# Reshaping antibody loops against a bacterial periplasmic protein

The target, a periplasmic protein from Gammaproteobacteria (possibly a single domain of it): MNQSILFPELEQWQAPSSTITFPAMVNGFQVTCAIRQADLQVLAARVGAEEGHQAPLTLFQALRWQLEEYAEREIIDDAYDDQGWVWISACER

The starting antibody Fv: VH: QVQLVQSGAEVKKPGASVKVSCKASGYRNTLYFIHWVRQAPGQGLEWIGEFLILFGYTNYNEKFKSKATMTVDTSTNTAYMELSSLRSEDTAVYYCASEAVLDTDPPNHYWGQGTLVTVSS VL: DIQMTQSPSSLSASVGDRVTITCSASSSVNYLYWYQQKPGKAPKLLIYDASNLQSGVPSRFSGSGSGTDYTFTISSLQPEDIATYYCQQGSINSWTFGQGTKVEIK

Co-folded model of the target and the binder:
């Protein structure tokens, strides 16, 4: 049975944690993927995707393809945190 | 614990191509650049370009845009640099070096051991 | 497109001497690094962000400067410090190296 991984465009800004969450559907089950705003801003600056003041969701949407590809590889590598979340981060978890 | 291990030395004739590999370990779940740098015998360090692992973004030094092609096999965490139309002045040690993108640790520029490419007739 | 000019290109000094190497950028940089390279070896990072000592690097090495002008200092030259030293800027979208300074013991 092939692993089916899909990313609905249902990303959300989580103000209390300054985090963007976005779902992955892994063989029909939902997995939460996340990136902190600070990390998203650093990444965007380094790849030339940042231009002036951008809302976190706008910045996520500009990098969506790459962020989803990263999350997909983490899922394939079974790299979930203690809550079953997948993070886009410089830190090892 | 980060290690970059490069492929072995190559001897090539002018006009040929060469592909140097750089296998990274210890970066699992981390966004990072692989930089390529060359050093001709008795000369300084020249930056060739950078590749953002897992994102596919590249940025080349203009001097090398028509000479070098950087790629990555993400399934093996191995970066490659292909040099085309080799000339004798391309004889150098070629290094890969890593740079973490997201700042959660002190900056670290880890270096591979270098790959000597010799171009001679 | 930032040019890094390093001075001097070589120097010879006695053990215990203070050694100073300068690095000038063609435009302002915020991220400056100093490397030591011994023959046959990859460069080794000594100083990051102009003035911060990398872990495990002896305290006789130091760096200073901002904007376009940077200085690297060995306070008391030791025999094991024979090497070529490079400055490097790591600003957004590029790395640029100085030409290097060969340090020898007289």
């Amino acid at each position: 049975m092939n692993q089916s991984i899909l990313f609905p465009e249902l990303e959300q800004w989580q103000a209390p944690s300054s985090t963007i969450t976005f779902p992955a559907m892994v063989n029909g089950f939902q997995v939460t993927c996340a990136i902190r705003q600070a990390d998203l801003q650093v990444l965007a600056a380094r790849v030339g995707a940042e231009e002036g003041h951008q809302a976190p969701l706008t910045l996520f949407q500009a990098l969506r393809w790459q962020l989803e590809e990263y999350a997909e590889r983490e899922i394939i590598d079974d790299a979930y945190d203690d809550q079953g979340w997948v993070w886009i981060s410089a830190c090892e978890r | 614990q980060v290690q970059l291990v490069q492929s072995g030395a190559e001897v090539k004739k002018p006009g040929a191509s060469v592909k140097v590999s750089c296998k990274a370990s210890g970066y699992r779940n981390t966004l990072y650049f692989i930089h390529w740098v060359r050093q001709a015998p008795g000369q300084g360090l020249e930056w060739i370009g950078e590749f953002l692992i897992l994102f596919g973004y590249t940025n080349y030094n203009e001097k090398f845009k028509s000479k070098a092609t950087m790629t990555v096999d993400t399934s093996t965490n191995t970066a490659y640099m292909e040099l085309s139309s080799l000339r004798s002045e391309d004889t150098a040690v070629y290094y890969c070096a890593s740079e973490a993108v997201l700042d959660t640790d002190p900056p670290n520029h880890y270096w591979g051991q270098g790959t000597l490419v010799t171009v001679s007739s | 497109d930032i040019q890094m000019t390093q001075s001097p290109s070589s120097l010879s000094a006695s053990v215990g001497d203070r050694v100073t190497i300068t690095c000038s950028a063609s435009s302002s940089v915020n991220y400056l690094y100093w490397y030591q390279q011994k023959p046959g070896k990859a460069p080794k990072l000594l100083i990051y962000d102009a003035s911060n000592l990398q872990s495990g690097v002896p305290s006789r090495f130091s760096g200073s400067g901002s904007g376009t002008d940077y200085t690297f200092t060995i306070s008391s030259l030791q025999p094991e410090d024979i090497a070529t030293y490079y400055c490097q800027q790591g600003s957004i979208n590029s790395w640029t190296f100085g030409q290097g300074t060969k340090v020898e013991i007289k």

The site is mostly helical, running through Asp39 to Val47 and Gln66 to Arg73, with a loop around Ala90 alongside. The heavy chain covers it, placing greasy side chains against Leu43, Val47 and Tyr70 and glutamates against Arg46. Antibody residues carry H: or L: for the heavy or light chain and are numbered sequentially along each; target residues have no prefix.

Every structure and binding outcome here is a computed prediction, and nothing was measured. Each candidate adds a few swaps to the incumbent, the best design so far, and is compared with it.

1. H:N29F + H:T30L changes CDR-H1, where H:Asn29 grazes Tyr70, Glu74 and the Ala90 loop, and H:Thr30 just reaches Tyr70. Predicted affinity holds steady, and the starting design stays. The leucine settles against Tyr70 and Arg73 while the phenylalanine finds no lasting partner, so extra packing brings no net gain.

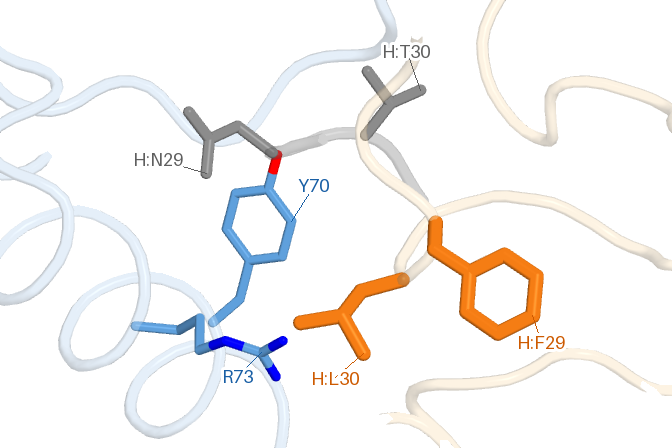
H:N29F + H:T30L near Tyr70 and Arg73, with the old binder laid onto the new pose; old side chains are gray, new ones orange and target residues blue. Throughout, dashed lines are the polar contacts of just the one model drawn; the discussion ignores those that don't recur across predictions.

2. H:L54F + H:T104V replaces a leucine lying on Tyr70 and Arg73 and a threonine touching Cys91. The pair is predicted to be neutral and is not kept. Phenylalanine covers the same residues as leucine, and valine lets go of Cys91. The Tyr70 patch seems to accept either an aliphatic or an aromatic partner.

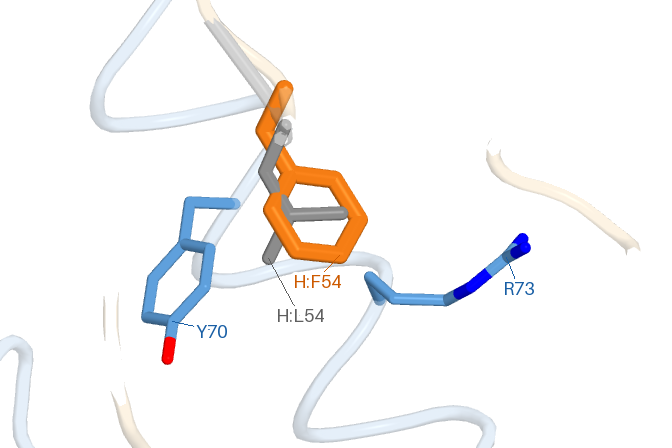
H:L54F beside Tyr70 and Arg73.

3. H:L102I + H:D103E alters CDR-H3, where H:Leu102 rests on Asp39, Val42, Ser89 and Ala90, and H:Asp103 has no stable contact. Predicted affinity is about the same, leaving the incumbent in place. Isoleucine retains only Asp39 and Ala90, and the longer acid still engages nothing.

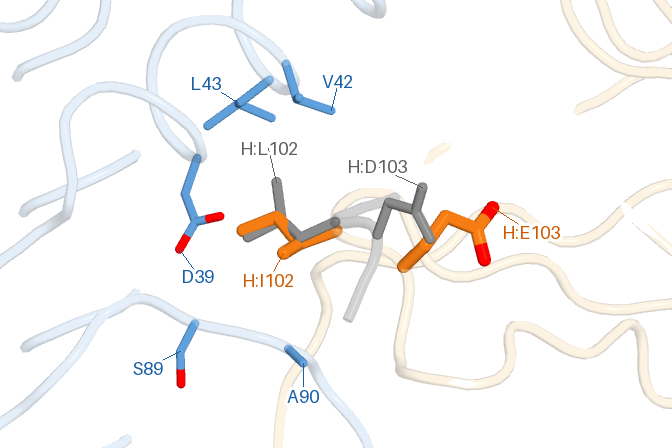
H:L102I + H:D103E with Asp39, Val42, Leu43, Ser89 and Ala90.

4. H:D103L + H:T104S replaces that unengaged aspartate and the threonine on Cys91. Predicted affinity increases, and this becomes the incumbent. H:Leu103 lies against Ala38 and Val42, and its backbone hydrogen-bonds to Asp39, while the serine only skims the surface. H:Leu102 trades Val42 and Ala90 for Ile88, and H:Asp105 reaches Ala90 and Cys91. A hydrocarbon plausibly suits this small greasy patch better than an acid next to Asp39, though the serine may contribute.

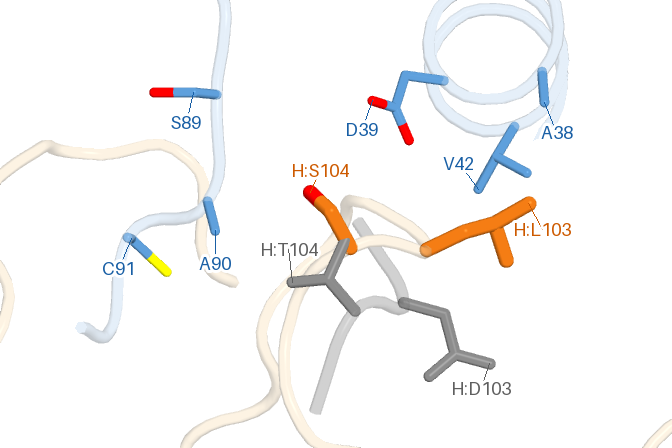
H:D103L + H:T104S with Ala38, Asp39, Val42 and Ser89 to Cys91.

5. H:R28Y + H:F55A changes two well-connected residues. H:Arg28 forms a salt bridge with Glu74 and bonds to the backbone at Ala90 and Cys91; H:Phe55 sits among Leu43, Val47, Leu63 and Gln66. Predicted affinity falls sharply, and the candidate is dropped. No reliable complex emerges. Tyrosine lacks the charge and alanine lacks the bulk, so either loss could be responsible.

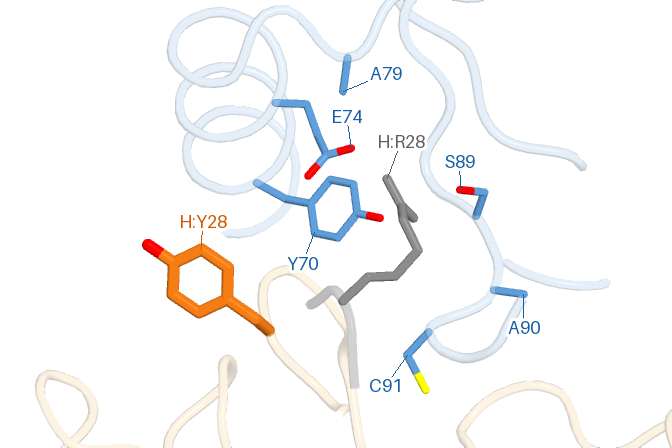
H:R28Y laid onto the earlier design's pose, near Tyr70, Glu74, Ala90 and Cys91.

6. H:A100V + H:N108K + L:G90L + L:I92T spans both CDR3 loops. H:Ala100 brushes Cys91, H:Asn108 and L:Gly90 have no steady partners, and L:Ile92 touches Ala45 and Arg46. The set is predicted to be beneficial and is carried forward. H:Lys108 donates a hydrogen bond to the Ala90 backbone, while H:Asp105 leaves that loop. L:Thr92 keeps Ala45 and a backbone bond to Arg46; the valine and leucine add little direct contact. The lysine is a plausible contributor, but it is never tested alone.

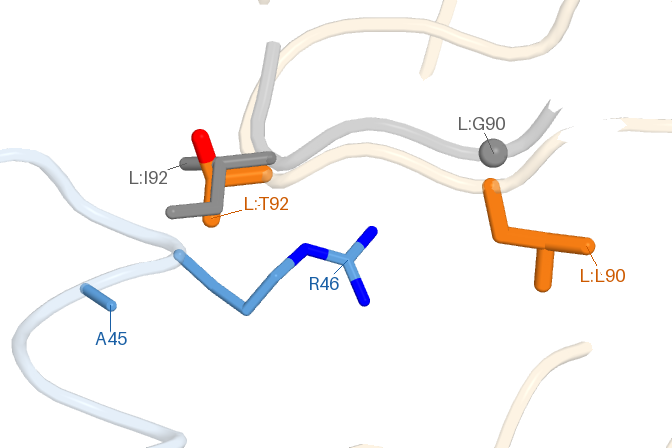
L:I92T + L:G90L near Ala45 and Arg46.

7. H:N29T + H:L54M comes next. H:Asn29 now leans on Arg73 and bonds through its backbone to Tyr70, while H:Leu54 spans Glu69, Tyr70 and Arg73. The result is a large drop in predicted affinity, so neither swap stays. Threonine hydrogen-bonds to Tyr70, but methionine also touches only Tyr70. Thinner coverage of this helix may be the cost.

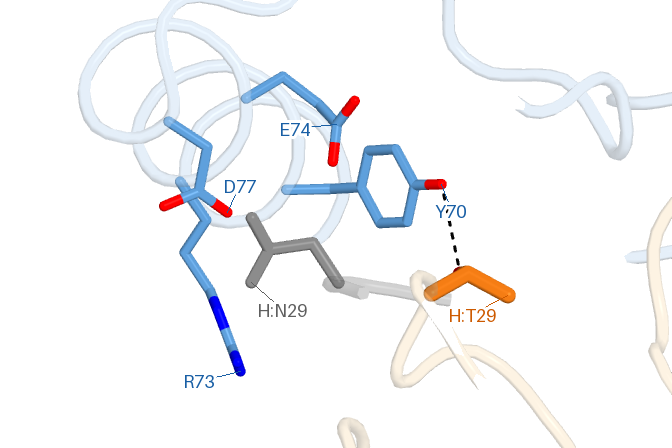
H:N29T with Tyr70, Arg73, Glu74 and Asp77.

8. H:R28K + H:L31V + H:E50K + H:F55N affects salt bridges from H:Arg28 to Glu74 and H:Glu50 to Arg46, plus the packing of H:Leu31 on Leu43 and Tyr70 and H:Phe55 on Leu43 and Gln66. The combination is predicted to be strongly deleterious and is discarded. The antibody has no dependable placement. A positive charge facing Arg46 and a polar amide replacing a greasy ring are both reasonable suspects.

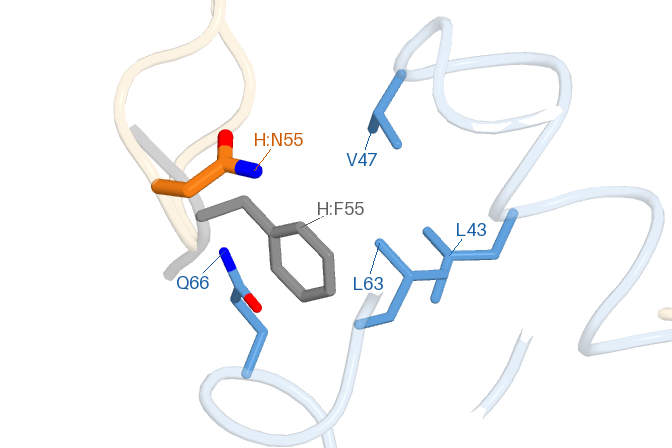
H:F55N laid onto the earlier design's pose, with Leu43, Val47, Leu63 and Gln66.

9. H:N29F + L:Y31S replaces the asparagine on Tyr70 and Arg73 and a light-chain tyrosine with no lasting target contact. Predicted affinity rises, giving a new incumbent. Neither new side chain holds the target. Instead, H:Arg28 gains Asp77 and Glu92 and H:Phe55 gains Glu69, while the H:Glu50 salt bridge and some CDR-H3 packing disappear. The benefit looks indirect, perhaps through loop shape. H:N29F was also in neutral candidate 1, so its partner swap or background probably matters.

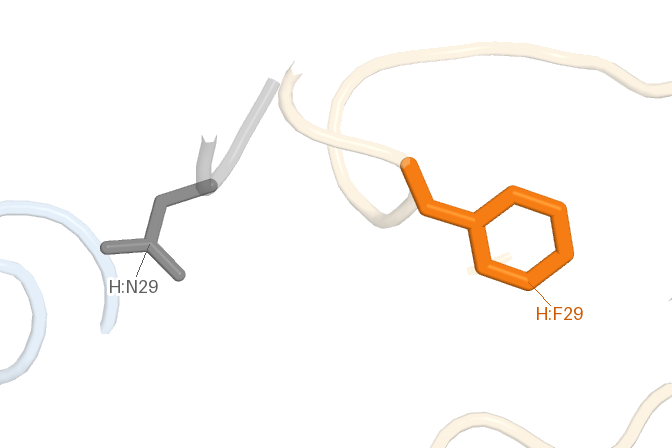
H:N29F, with the old binder laid onto the new pose and no target residue close enough to draw.

10. H:T30L + L:S91D changes a threonine at the edge of Arg73 and a serine with no stable contact. Predicted affinity decreases, and the incumbent stands. H:Leu30 meets Tyr70 and Arg73, but H:Leu54 loses Tyr70 and H:Arg28 loses its salt bridge to Asp77. The aspartate finds no partner. The new leucine may displace useful neighbours, and the return of the H:Glu50 salt bridge does not compensate.

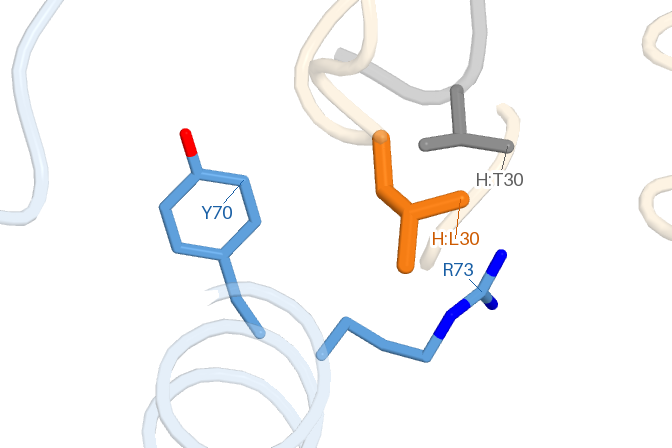
H:T30L against Tyr70 and Arg73.

11. H:Y27L + H:T30V + H:L31K + H:Y57F replaces light touches on Glu92 and Arg73, from positions 27 and 30, and firmer ones on Tyr70 and Val47, from 31 and 57. Predicted affinity falls a long way, and the set is rejected. Locally things look sound: valine meets Arg73, lysine keeps Tyr70 and pairs with Glu74, and phenylalanine keeps Val47. H:Leu27 has no partner, and H:Val100 loses a backbone bond to Arg46, but the contacts do not explain so large a decline.

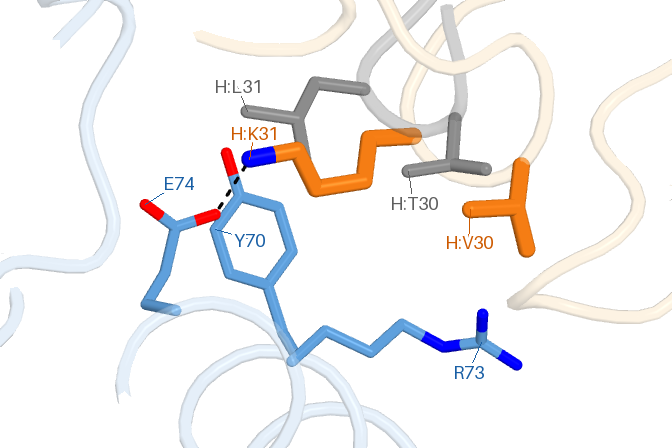
H:L31K + H:T30V with Tyr70, Arg73 and Glu74.

12. H:I53P + H:Y57V + H:L103P + H:K108N alters the unengaged H:Ile53, H:Tyr57 on Val47, H:Leu103 on Ala38, Asp39 and Val42, and H:Lys108 at Ala90. These swaps are predicted to be highly deleterious, so the incumbent remains. H:Val57 no longer reaches Val47, H:Pro103 keeps only Val42, and H:Asn108 merely brushes Glu92. Proline has no backbone NH to donate, which may explain the vanished bond to Asp39.

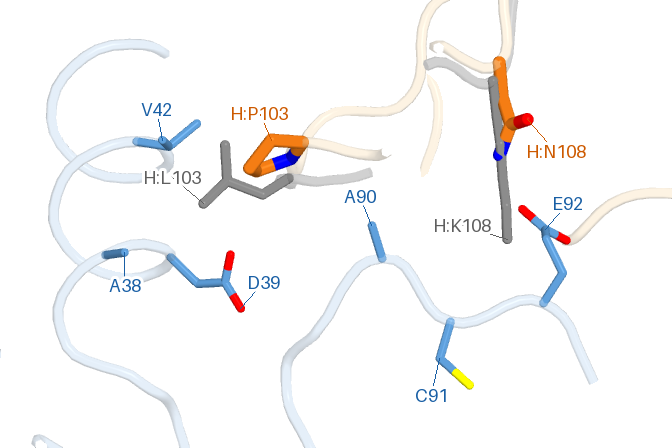
H:L103P + H:K108N with Ala38, Asp39, Val42, Ala90 and Glu92.

13. H:T30L + H:V100I + H:L103P + H:K108N revisits the threonine near Arg73, the leucine at Asp39 and the lysine at Ala90, adding the valine that touches Ala90 and bonds to Arg46. Again predicted affinity decreases steeply, and nothing is kept. The antibody shifts, H:Arg28 leaves Asp77, and the hydrogen bonds from positions 100, 103 and 108 go, although H:Leu30 gains packing. Together with candidate 12, this suggests that H:Leu103, H:Lys108 or both help anchor CDR-H3.

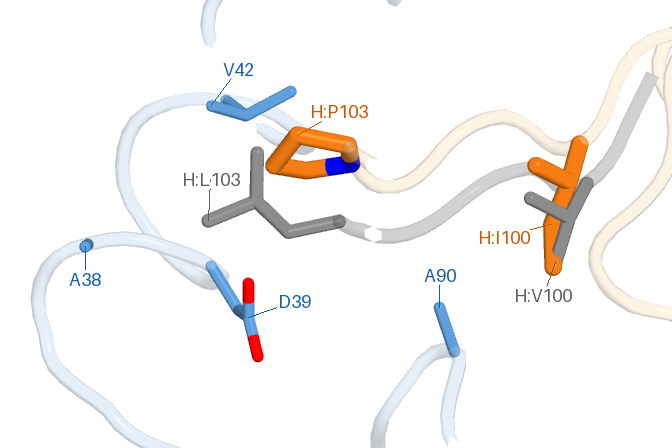
H:L103P + H:V100I with Ala38, Asp39, Val42 and Ala90.

14. H:T30L + H:G56S pairs the threonine beside Arg73 with a CDR-H2 glycine that has no steady contact. Predicted affinity falls, and the candidate is set aside. As in candidate 10, H:Leu30 takes Tyr70 and Arg73 while H:Leu54 gives up Tyr70 and H:Arg28 gives up Asp77. The repetition points toward the leucine, though serine could also strain a turn that favors glycine.

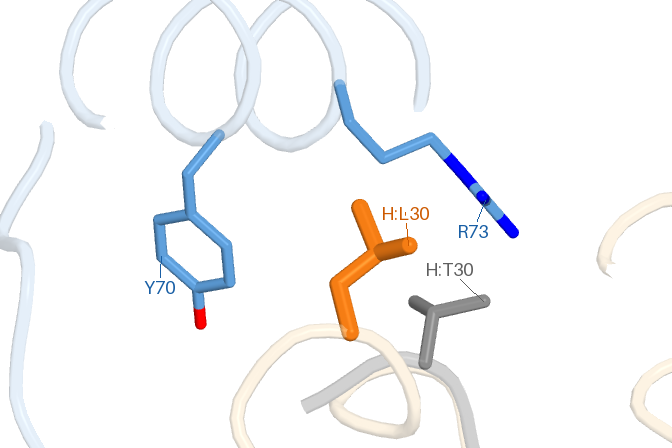
H:T30L beside Tyr70 and Arg73.

15. H:T30L + H:Y32A changes that same threonine and a tyrosine just within reach of Glu92. A marked fall in predicted affinity leaves the incumbent unchanged. The leucine packs as before, alanine touches nothing, and H:Leu54 loses Arg73. Because this fares worse than candidates 10 and 14, the tyrosine ring may support the loop from within.

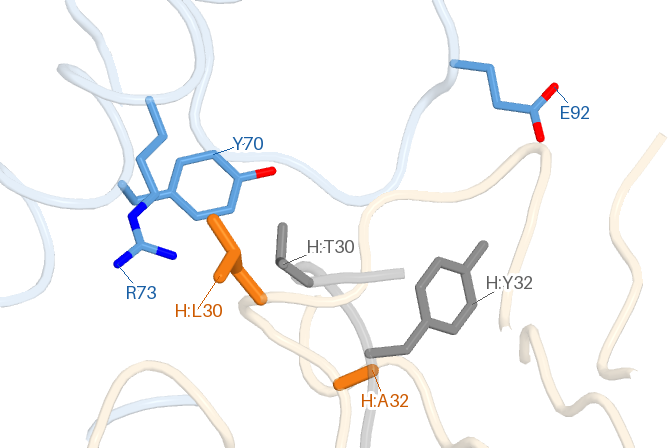
H:T30L + H:Y32A with Tyr70, Arg73 and Glu92.

16. H:Y32R + H:S104Y replaces residues that only graze Glu92 and Ala90, respectively. The pair is predicted to be severely deleterious and is not adopted. No trustworthy pose results, so contacts offer no explanation. Losing H:Tyr32 again, or crowding CDR-H3 with a large ring, could account for it.

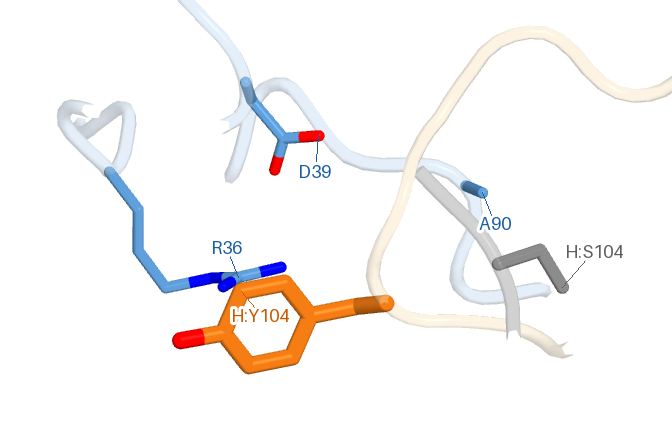
H:S104Y laid onto the earlier design's pose, near Arg36, Asp39 and Ala90.

The best design overall is candidate 9, which carries H:N29F + H:A100V + H:D103L + H:T104S + H:N108K + L:Y31S + L:G90L + L:I92T. Its modelled interface is confident, and its predicted affinity is far above that of the start.

Its sequence: VH: QVQLVQSGAEVKKPGASVKVSCKASGYRFTLYFIHWVRQAPGQGLEWIGEFLILFGYTNYNEKFKSKATMTVDTSTNTAYMELSSLRSEDTAVYYCASEVVLLSDPPKHYWGQGTLVTVSS VL: DIQMTQSPSSLSASVGDRVTITCSASSSVNSLYWYQQKPGKAPKLLIYDASNLQSGVPSRFSGSGSGTDYTFTISSLQPEDIATYYCQQLSTNSWTFGQGTKVEIK

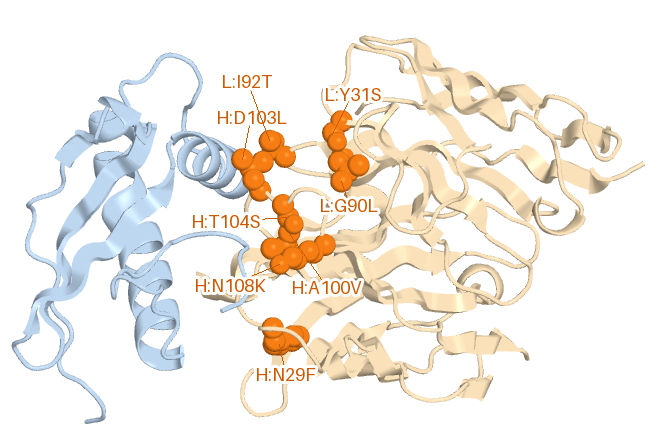
The final complex, with the target pale blue, the binder pale orange and side chains that differ from the start as orange spheres.

So what does this target want? Along its helices, the predictions favor hydrophobic cover: H:Leu103 on Ala38 and Val42, H:Leu102 between Leu43 and Ile88, aromatic H:Phe55 and H:Tyr57 on Val47, and H:Leu31 and H:Leu54 on Tyr70. Around that cover they favor matched polar groups. H:Arg28 meets Glu74 and Asp77, H:Lys108 bonds to the Ala90 backbone, and Arg46 is held by H:Glu99, the ring of H:Phe33 and the CDR-H3 backbone. The H:Glu50 salt bridge appears dispensable.

The predictions lean against an acid or proline at heavy-chain position 103, small or polar residues at 55, and replacing H:Arg28 or H:Tyr32, although all these swaps came in combinations. Leucine at heavy-chain position 30 also deserves caution: it reliably adds packing, yet no candidate carrying it improves predicted affinity.